Designing a minibinder for the ERCC4 domain-containing protein of Pelosinus propionicus

Target sequence: MPKLTLKGVLRLEDYVIIIDTREKTTLMQEYCDTIGIPWKKKKLNYGDYGLECNGEIMKFTVEKKYGHDELATNFLPKNIERFKREFERSAGNMAVVTIGNREDIAGRNYSHGLAPKFYLAKLKQFEKSYGTEFYFVTEHTANFIVSLLFEGNKANQ

Starting binder sequence: MNFPYQKLGAKTDEEDRQLVRKIDNISLFFRLYHLFMTTKDSMSEEEAEALANAVVEAHRRAFFQ

Computed backbone of the complex, before any changes:
Amino acid sequence: MPKLTLKGVLRLEDYVIIIDTREKTTLMQEYCDTIGIPWKKKKLNYGDYGLECNGEIMKFTVEKKYGHDELATNFLPKNIERFKREFERSAGNMAVVTIGNREDIAGRNYSHGLAPKFYLAKLKQFEKSYGTEFYFVTEHTANFIVSLLFEGNKANQ
Amino acid sequence: MNFPYQKLGAKTDEEDRQLVRKIDNISLFFRLYHLFMTTKDSMSEEEAEALANAVVEAHRRAFFQ
């Protein structure tokens, strides 16, 4: 395990999963309740999910997209500047998790009108410009997001 | 092969496989920590964390020697 907590030197503090107040789904709440991780709703400056330690919101967050259609919509001319501003606010401290397969892009297994080549090019442009990591998840989305939150924030411990 | 967790830009199946293993280990940590914190005559948070980390590390060694 590269950076996360598994060295045995971590002293667990009050870690709480933060769910942005604008997030409408209950998937993360249900997961956290099931495995016993505390959570609460707070406004985040970027991302949909974050981590709080001792009352302080940590830098690394995760933006969730419900599929290729939702992610692709952000690259339309009317939306792209707002999307860019979110990544700028994150200063490289945000990853994007999309429900779906990476191979669905090239295979055009999505309904949105954005052509696969253009969509992939935009993802790579954002990756290069902002240092953003894009992930694609088909199972256990909440578990993946929580794991990513801890890994991304443990680099500062 | 379509792994359940994938990163844009991964070039090989091994990169995707490594991501899956990493996430599975973190998930194991949280399940063990929760179990230890809910046990009657329970450990402190520090003890539960240390034990969960130790068990995950032992599991990794047994699995990936």
């Amino acid at each position: 395990m590269p950076k996360l907590t598994l060295k045995g030197v971590l002293r667990l503090e009050d870690y709480v999963i933060i769910i942005d107040t604008r997030e409408k789904t209950t998937l993360m709440q249900e997961y956290c309740d099931t495995i016993g991780i505390p959570w609460k709703k707070k406004k985040l400056n970027y991302g949909d999910y974050g981590l709080e330690c001792n009352g302080e919101i940590m830098k690394f967050t995760v933006e969730k997209k419900y599929g290729h259609d939702e992610l692709a919509t952000n690259f339309l001319p009317k939306n792209i500047e707002r999307f860019k501003r979110e990544f700028e606010r994150s200063a490289g401290n945000m990853a994007v998790v999309t429900i779906g397969n990476r191979e669905d892009i090239a295979g055009r297994n999505y309904s949105h009108g954005l052509a696969p080549k253009f969509y992939l090019a935009k993802l790579k442009q954002f990756e290069k410009s902002y240092g953003t990591e894009f992930y694609f998840v088909t199972e256990h989305t909440a578990n993946f997001i929580v794991s990513l939150l801890f890994e991304g924030n443990k680099a500062n411990q | 092969m379509n792994f359940p967790y994938q990163k844009l830009g991964a070039k090989t199946d091994e990169e995707d496989r490594q991501l899956v293993r990493k996430i599975d280990n973190i998930s194991l940590f949280f399940r063990l920590y929760h179990l230890f914190m809910t046990t009657k005559d329970s450990m402190s948070e520090e003890e539960a964390e240390a034990l969960a980390n130790a068990v995950v590390e032992a599991h990794r060694r047994a699995f990936f020697q």

Every structure and outcome here is a computer prediction, with no laboratory measurement behind it.

1. What do Q6E and L19K do to the starting binder? The modelled interface deteriorates sharply, and no reliable pose emerges. In the starting design, binder Gln6 sits on a short strand and hydrogen-bonds to target Arg102 and Glu103, while binder Leu19, on the first helix, rests against target Tyr135 and Phe144. An acid near Glu103 and a charge against aromatic rings are both plausible liabilities.

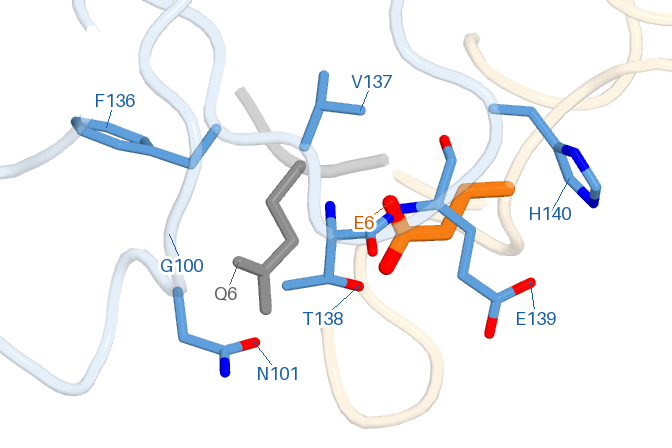
Q6E overlaid on the earlier pose near target Asn101, Phe136 and Thr138, with the old side chain gray, the new one orange and target residues blue. Each close-up shows one of several predicted models, with close polar atoms joined by dashes; the description keeps to bonds found in a majority of the models.

2. How does the starting binder fare with Q6L and Y33Q? It underperforms in silico, and its pose shifts. Binder Leu6 keeps the backbone pairing with target Phe136, but its hydrocarbon side chain cannot make glutamine's hydrogen bonds to Arg102 and Glu103. On the first helix, Gln33 only grazes target Leu12, where tyrosine packed, and binder Glu49 also loses its packing there.

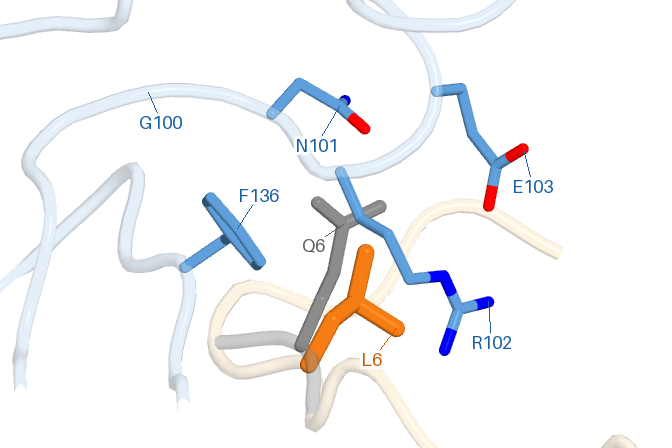
Q6L beside target Arg102, Glu103 and Phe136.

3. What follows from K7R, F30M and Y33E? The modelled interface improves, making this the best design so far. On the binder's strand, Arg7 preserves lysine's salt bridge to target Glu133 and its packing on Tyr135. Flexible Met30 keeps phenylalanine's contacts with target Val146 and Phe150, trading Ile35 and Ile37 for Leu12. Binder Glu33 lies against target Arg11 and Leu12, though close to the like-charged Glu13. All three replacements carry forward, with no way to divide the credit.

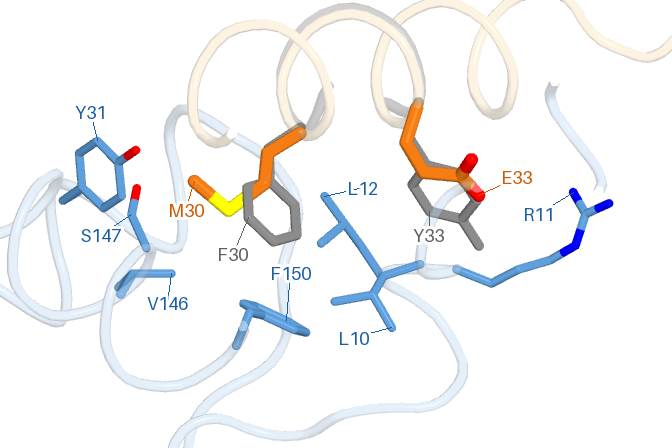
F30M and Y33E among target Arg11, Leu12, Val146 and Phe150.

4. What happens when Q6L is paired with E33Y? The variant underperforms the round 3 design in silico. Binder Tyr33 gives up contact with target Arg11, but stays on Leu12 and hydrogen-bonds to Glu13. Binder Leu6 again forfeits the hydrogen bonds to target Arg102 and Glu103. That loss is shared with round 2, which suggests that the glutamine's amide matters.

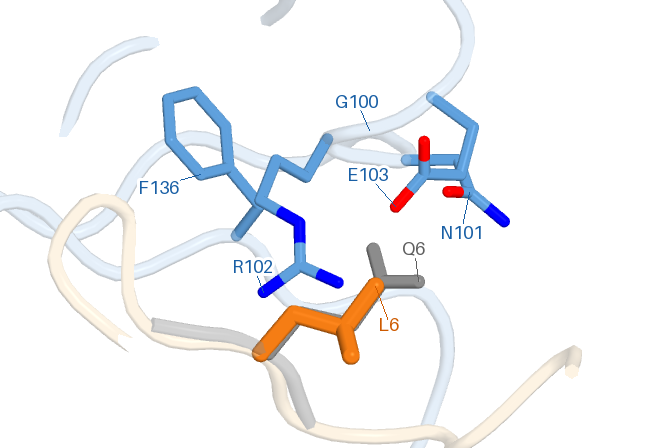
Q6L with target Asn101, Arg102, Glu103 and Phe136.

5. What is the effect of R7V and L8K? The modelled interface deteriorates badly, leaving no trustworthy pose. Valine cannot form binder Arg7's salt bridge to target Glu133. Binder Leu8, just past the strand, normally nestles against target Leu123, Phe134 and Phe136, a greasy patch that probably accommodates lysine poorly.

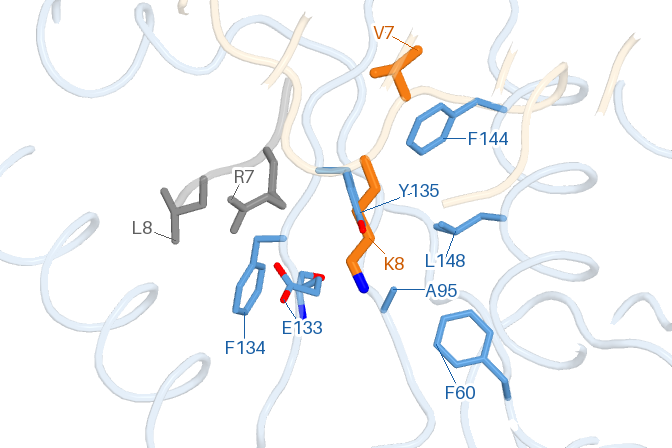
R7V and L8K overlaid on the earlier pose, with target Glu133, Phe134 and Tyr135.

6. How do R7S and A10V affect the design? It underperforms by a wide margin in silico, with no dependable placement on the target. Serine has neither binder Arg7's charge for target Glu133 nor its length for lying along Tyr135. Binder Ala10, in a loop, only brushes target Arg102, so position 7 is the likelier cause, although valine's added bulk could contribute.

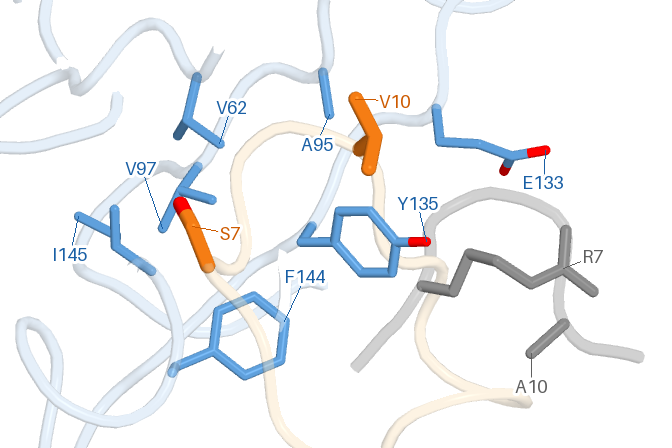
R7S and A10V overlaid on the earlier pose, with target Glu133, Tyr135 and Phe144.

7. What comes of F3I, P4I and Q6L together? Here the modelled interface deteriorates severely, and the pose is uncertain. Binder Phe3 has little target contact to lose, but Pro4 makes a backbone hydrogen bond with target Thr138 and leans on Glu139. Removing its rigid ring may loosen the approach to the strand, while Leu6 takes away the polar side chain.

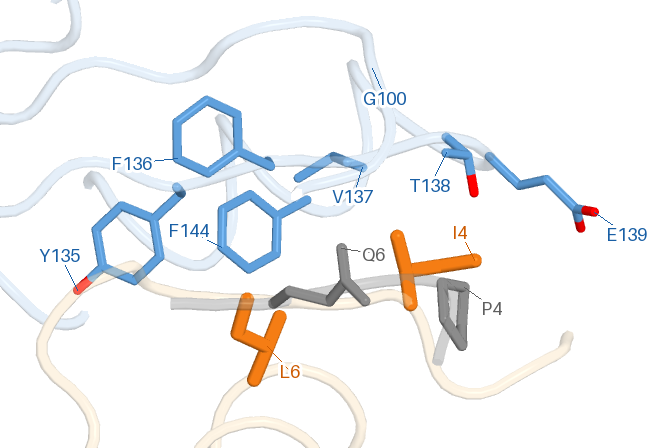
P4I and Q6L near target Phe136, Thr138 and Glu139.

8. Where do L19Y and E49D leave the design? Far behind: it underperforms heavily in silico. Binder Tyr19 touches target Tyr135 and Phe144 just as leucine did. On the second helix, Asp49 exchanges packing on target Leu6 for contact with Thr5 and a hydrogen bond to the Leu6 backbone. These contacts do not explain so large a decline.

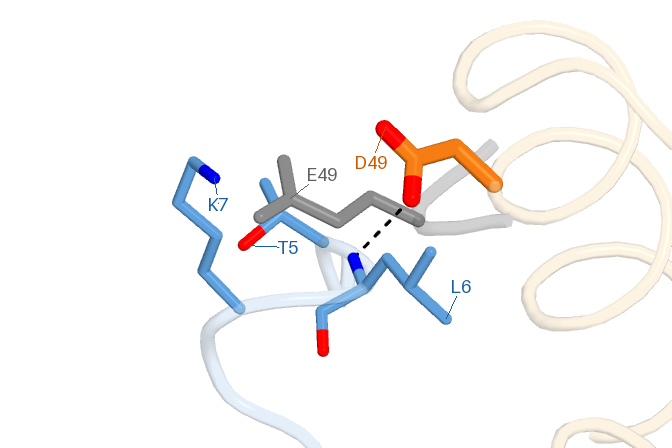
E49D beside target Thr5, Leu6 and Lys7.

9. How does the interface respond to I26H and H34D? In the model it deteriorates greatly. On the binder's first helix, His26 adds a hydrogen bond to target Ser147 but loses isoleucine's packing on Glu151. The shorter Asp34 scarcely reaches target Ile35, which histidine both packed against and hydrogen-bonded through the backbone. Binder Met30 also leaves target Leu12, and Glu33 leaves Arg11, suggesting that this stretch of helix sits less snugly.

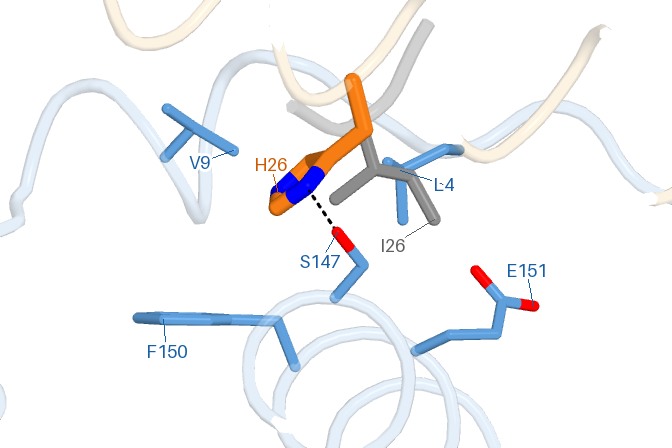
I26H near target Ser147, Phe150 and Glu151.

10. What do E33D and F36I bring? The design performs about the same in silico, so neither replacement is kept. Binder Asp33 stays against target Arg11 and Leu12, hydrogen-bonds to their backbone and also touches Val9. Binder Ile36 rests on target Leu6 as phenylalanine did. Keeping an acid at one position and a hydrophobic group at the other appears to preserve their roles.

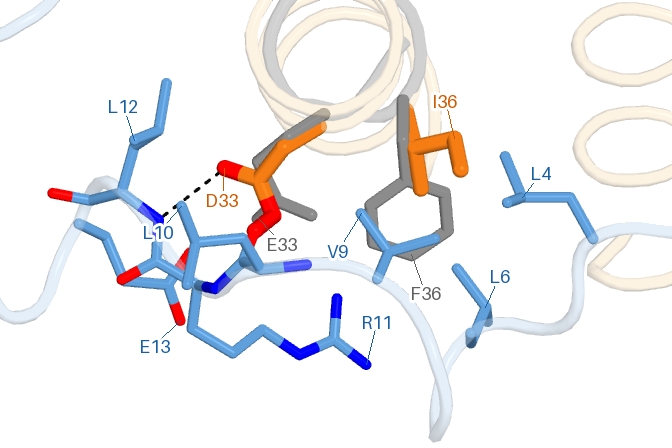
E33D and F36I along target Leu6, Val9, Arg11 and Leu12.

11. What results from D16Q and M30L? The modelled interface deteriorates drastically, with no convincing pose. Neutral glutamine cannot reproduce the salt bridge from binder Asp16, on the first helix, to target Arg102. At binder position 30, branched leucine may fit less well than methionine among target Leu12, Val146 and Phe150. Either could be responsible.

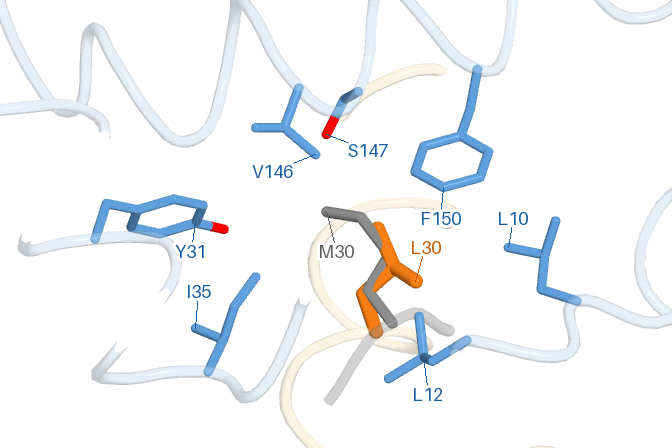
M30L among target Leu12, Ile35, Val146 and Phe150.

12. How do P4R, R7P and K11E play out? The variant underperforms markedly in silico, and its position on the target is unresolved. Proline at binder position 7 removes the salt bridge to target Glu133 and is poorly suited to a strand. Binder Pro4, beside target Thr138 and Glu139, is replaced too, whereas Lys11 has no steady target contact to lose. Like rounds 5 and 6, this hints that position 7 needs a long, basic side chain.

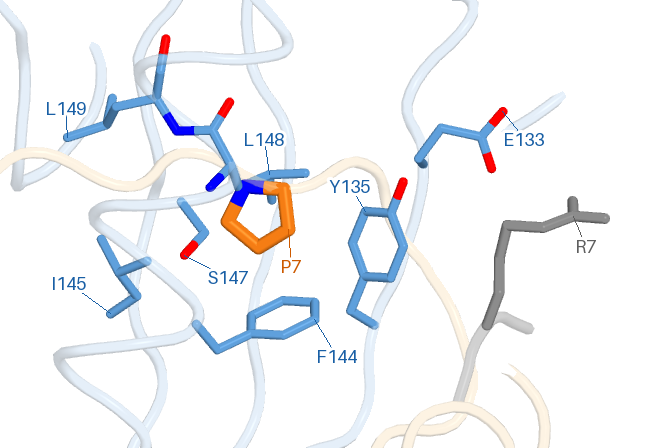
R7P overlaid on the earlier pose, with target Glu133, Tyr135 and Phe144.

13. What changes with D16S, S27E and E45D? A steep deterioration of the modelled interface follows, without a credible pose. As in round 11, binder position 16 loses the charge that pairs with target Arg102. Binder Ser27 hydrogen-bonds to target Asn143, and the larger, charged glutamate may crowd that spot. Binder Glu45 only skims target Leu6, making it a less likely cause.

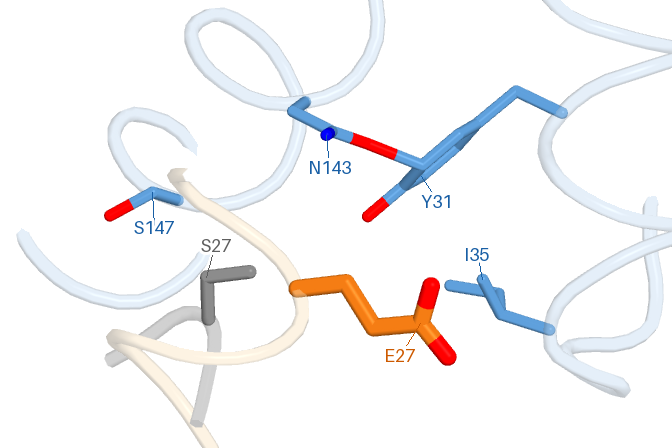
S27E near target Tyr31, Ile35, Asn143 and Ser147.

14. What do I26R and A48D do? This variant outperforms the round 3 design in silico and becomes the best design so far, with both replacements retained. Where isoleucine only packed, binder Arg26 hydrogen-bonds to target Ser147 and forms a salt bridge with Glu151. On the second helix, Asp48 meets target Leu4, whereas alanine only grazed Leu6. Elsewhere, binder Lys22 pairs with target Glu151 and Phe29 reaches Leu10, while binder Ile23 and Ser27 lose their contacts with target Ser147 and Asn143, respectively.

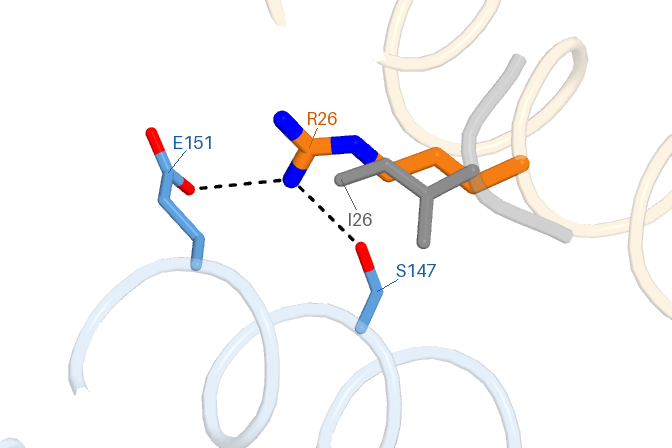
I26R beside target Ser147 and Glu151.

15. How does the design fare with A10K, K22R and S44D? The modelled interface deteriorates relative to round 14. Binder Lys10 presses on target Arg102, which alanine hardly touched, bringing two positive charges together. Binder Arg22 keeps lysine's charge but not its salt bridge to target Glu151. Binder position 44, in a loop, makes no lasting target contact with either side chain, so repulsion and the lost bridge are the more plausible explanations.

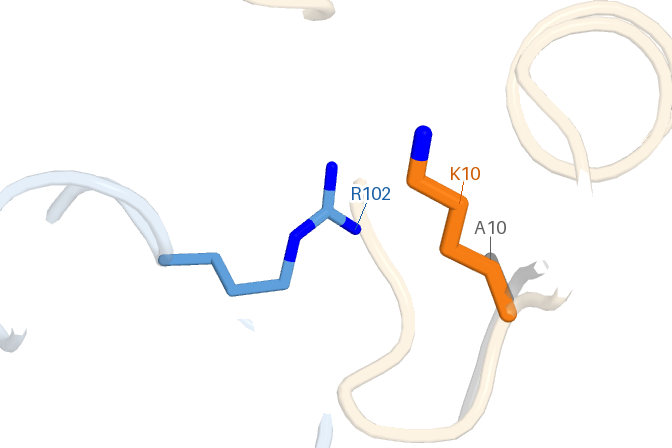
A10K beside target Arg102.

16. What is the effect of Q6L, E45S and F64H? The design underperforms dramatically in silico and has no reliable pose. Binder Glu45 has no steady target contact, and Phe64 merely brushes target Asn156. Suspicion therefore falls on losing binder Gln6's hydrogen bonds to target Arg102 and Glu103, though Q6L is never tested alone.

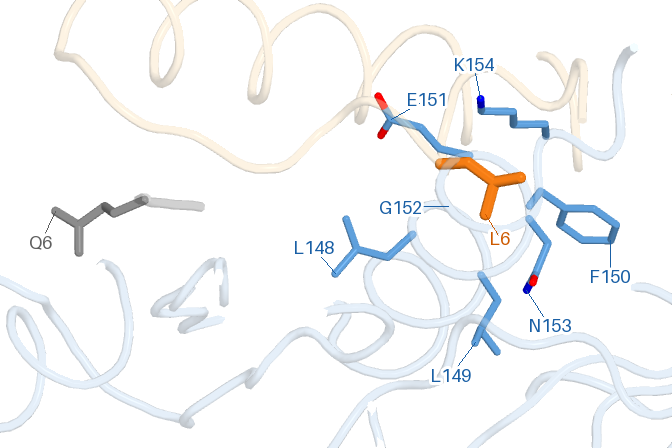
Q6L overlaid on the earlier pose, with target Phe150, Glu151 and Lys154.

17. What happens with R26I and M37E? The variant outperforms the round 14 design in silico, and both replacements stay. Binder Ile26 gives up arginine's hydrogen bond and salt bridge and simply packs on target Ser147, which binder Ile23 also touches again. Binder Glu37 forms a salt bridge with target Arg11, despite lying near Glu13, which methionine only grazed. The new charge pair may explain the gain, and the result shows that arginine at position 26 is dispensable in the model.

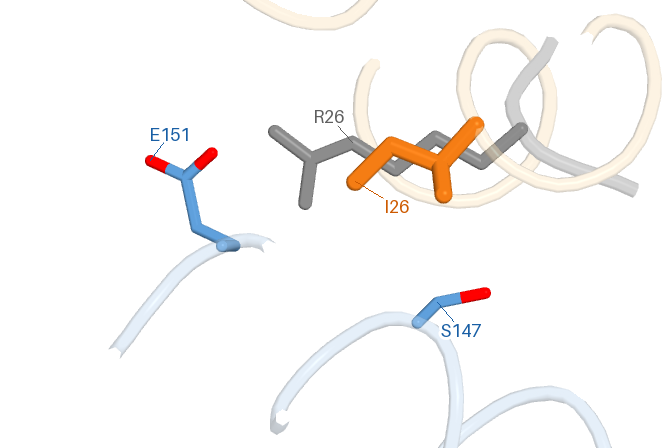
R26I beside target Ser147 and Glu151.

The round 17 design is the best overall. It carries K7R, F30M, Y33E, M37E and A48D, and greatly outperforms the starting binder in silico, with a confidently predicted interface.

Final binder sequence: MNFPYQRLGAKTDEEDRQLVRKIDNISLFMRLEHLFETTKDSMSEEEDEALANAVVEAHRRAFFQ

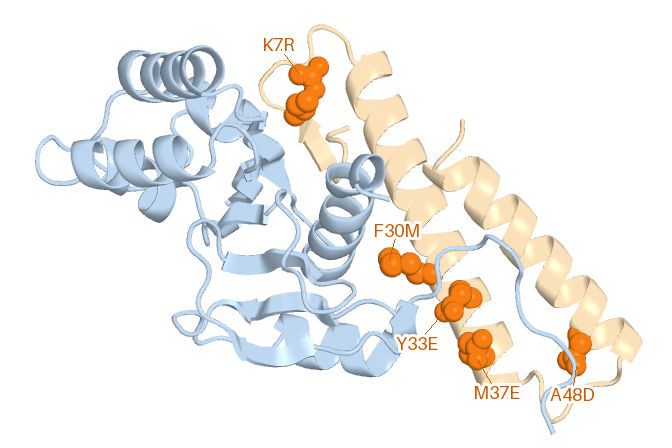
The whole final complex, with the target pale blue, the binder pale orange and side chains that differ from the start shown as orange spheres.

What does this target want from a binder? Since every round combines replacements, preferences at single positions are inferences. The predictions favor a short binder segment whose backbone pairs with target Phe134, Phe136 and Thr138. Along it, they favor binder Pro4, an aromatic Tyr5 against target Val137 and Phe144, Gln6 for hydrogen bonds to Arg102 and Glu103, a long basic residue at position 7 for Glu133, and a hydrophobic Leu8.

On the binder's first helix, they favor Asp16 opposite target Arg102, Lys22 opposite Glu151, a small Ser27 at Asn143 and His34 at Ile35. Hydrophobic binder residues Leu19, Ile23, Ile26 and Met30 cover target Tyr135, Phe144, Val146, Ser147 and Phe150, and acids at binder positions 33 and 37 pair with target Arg11. The second helix adds packing on target Leu4, Leu6, Val9 and Leu10.

The predictions disfavor charges at binder positions 8 and 19, losing the amide at 6 or the charges at 7 and 16, and placing a positive side chain against target Arg102.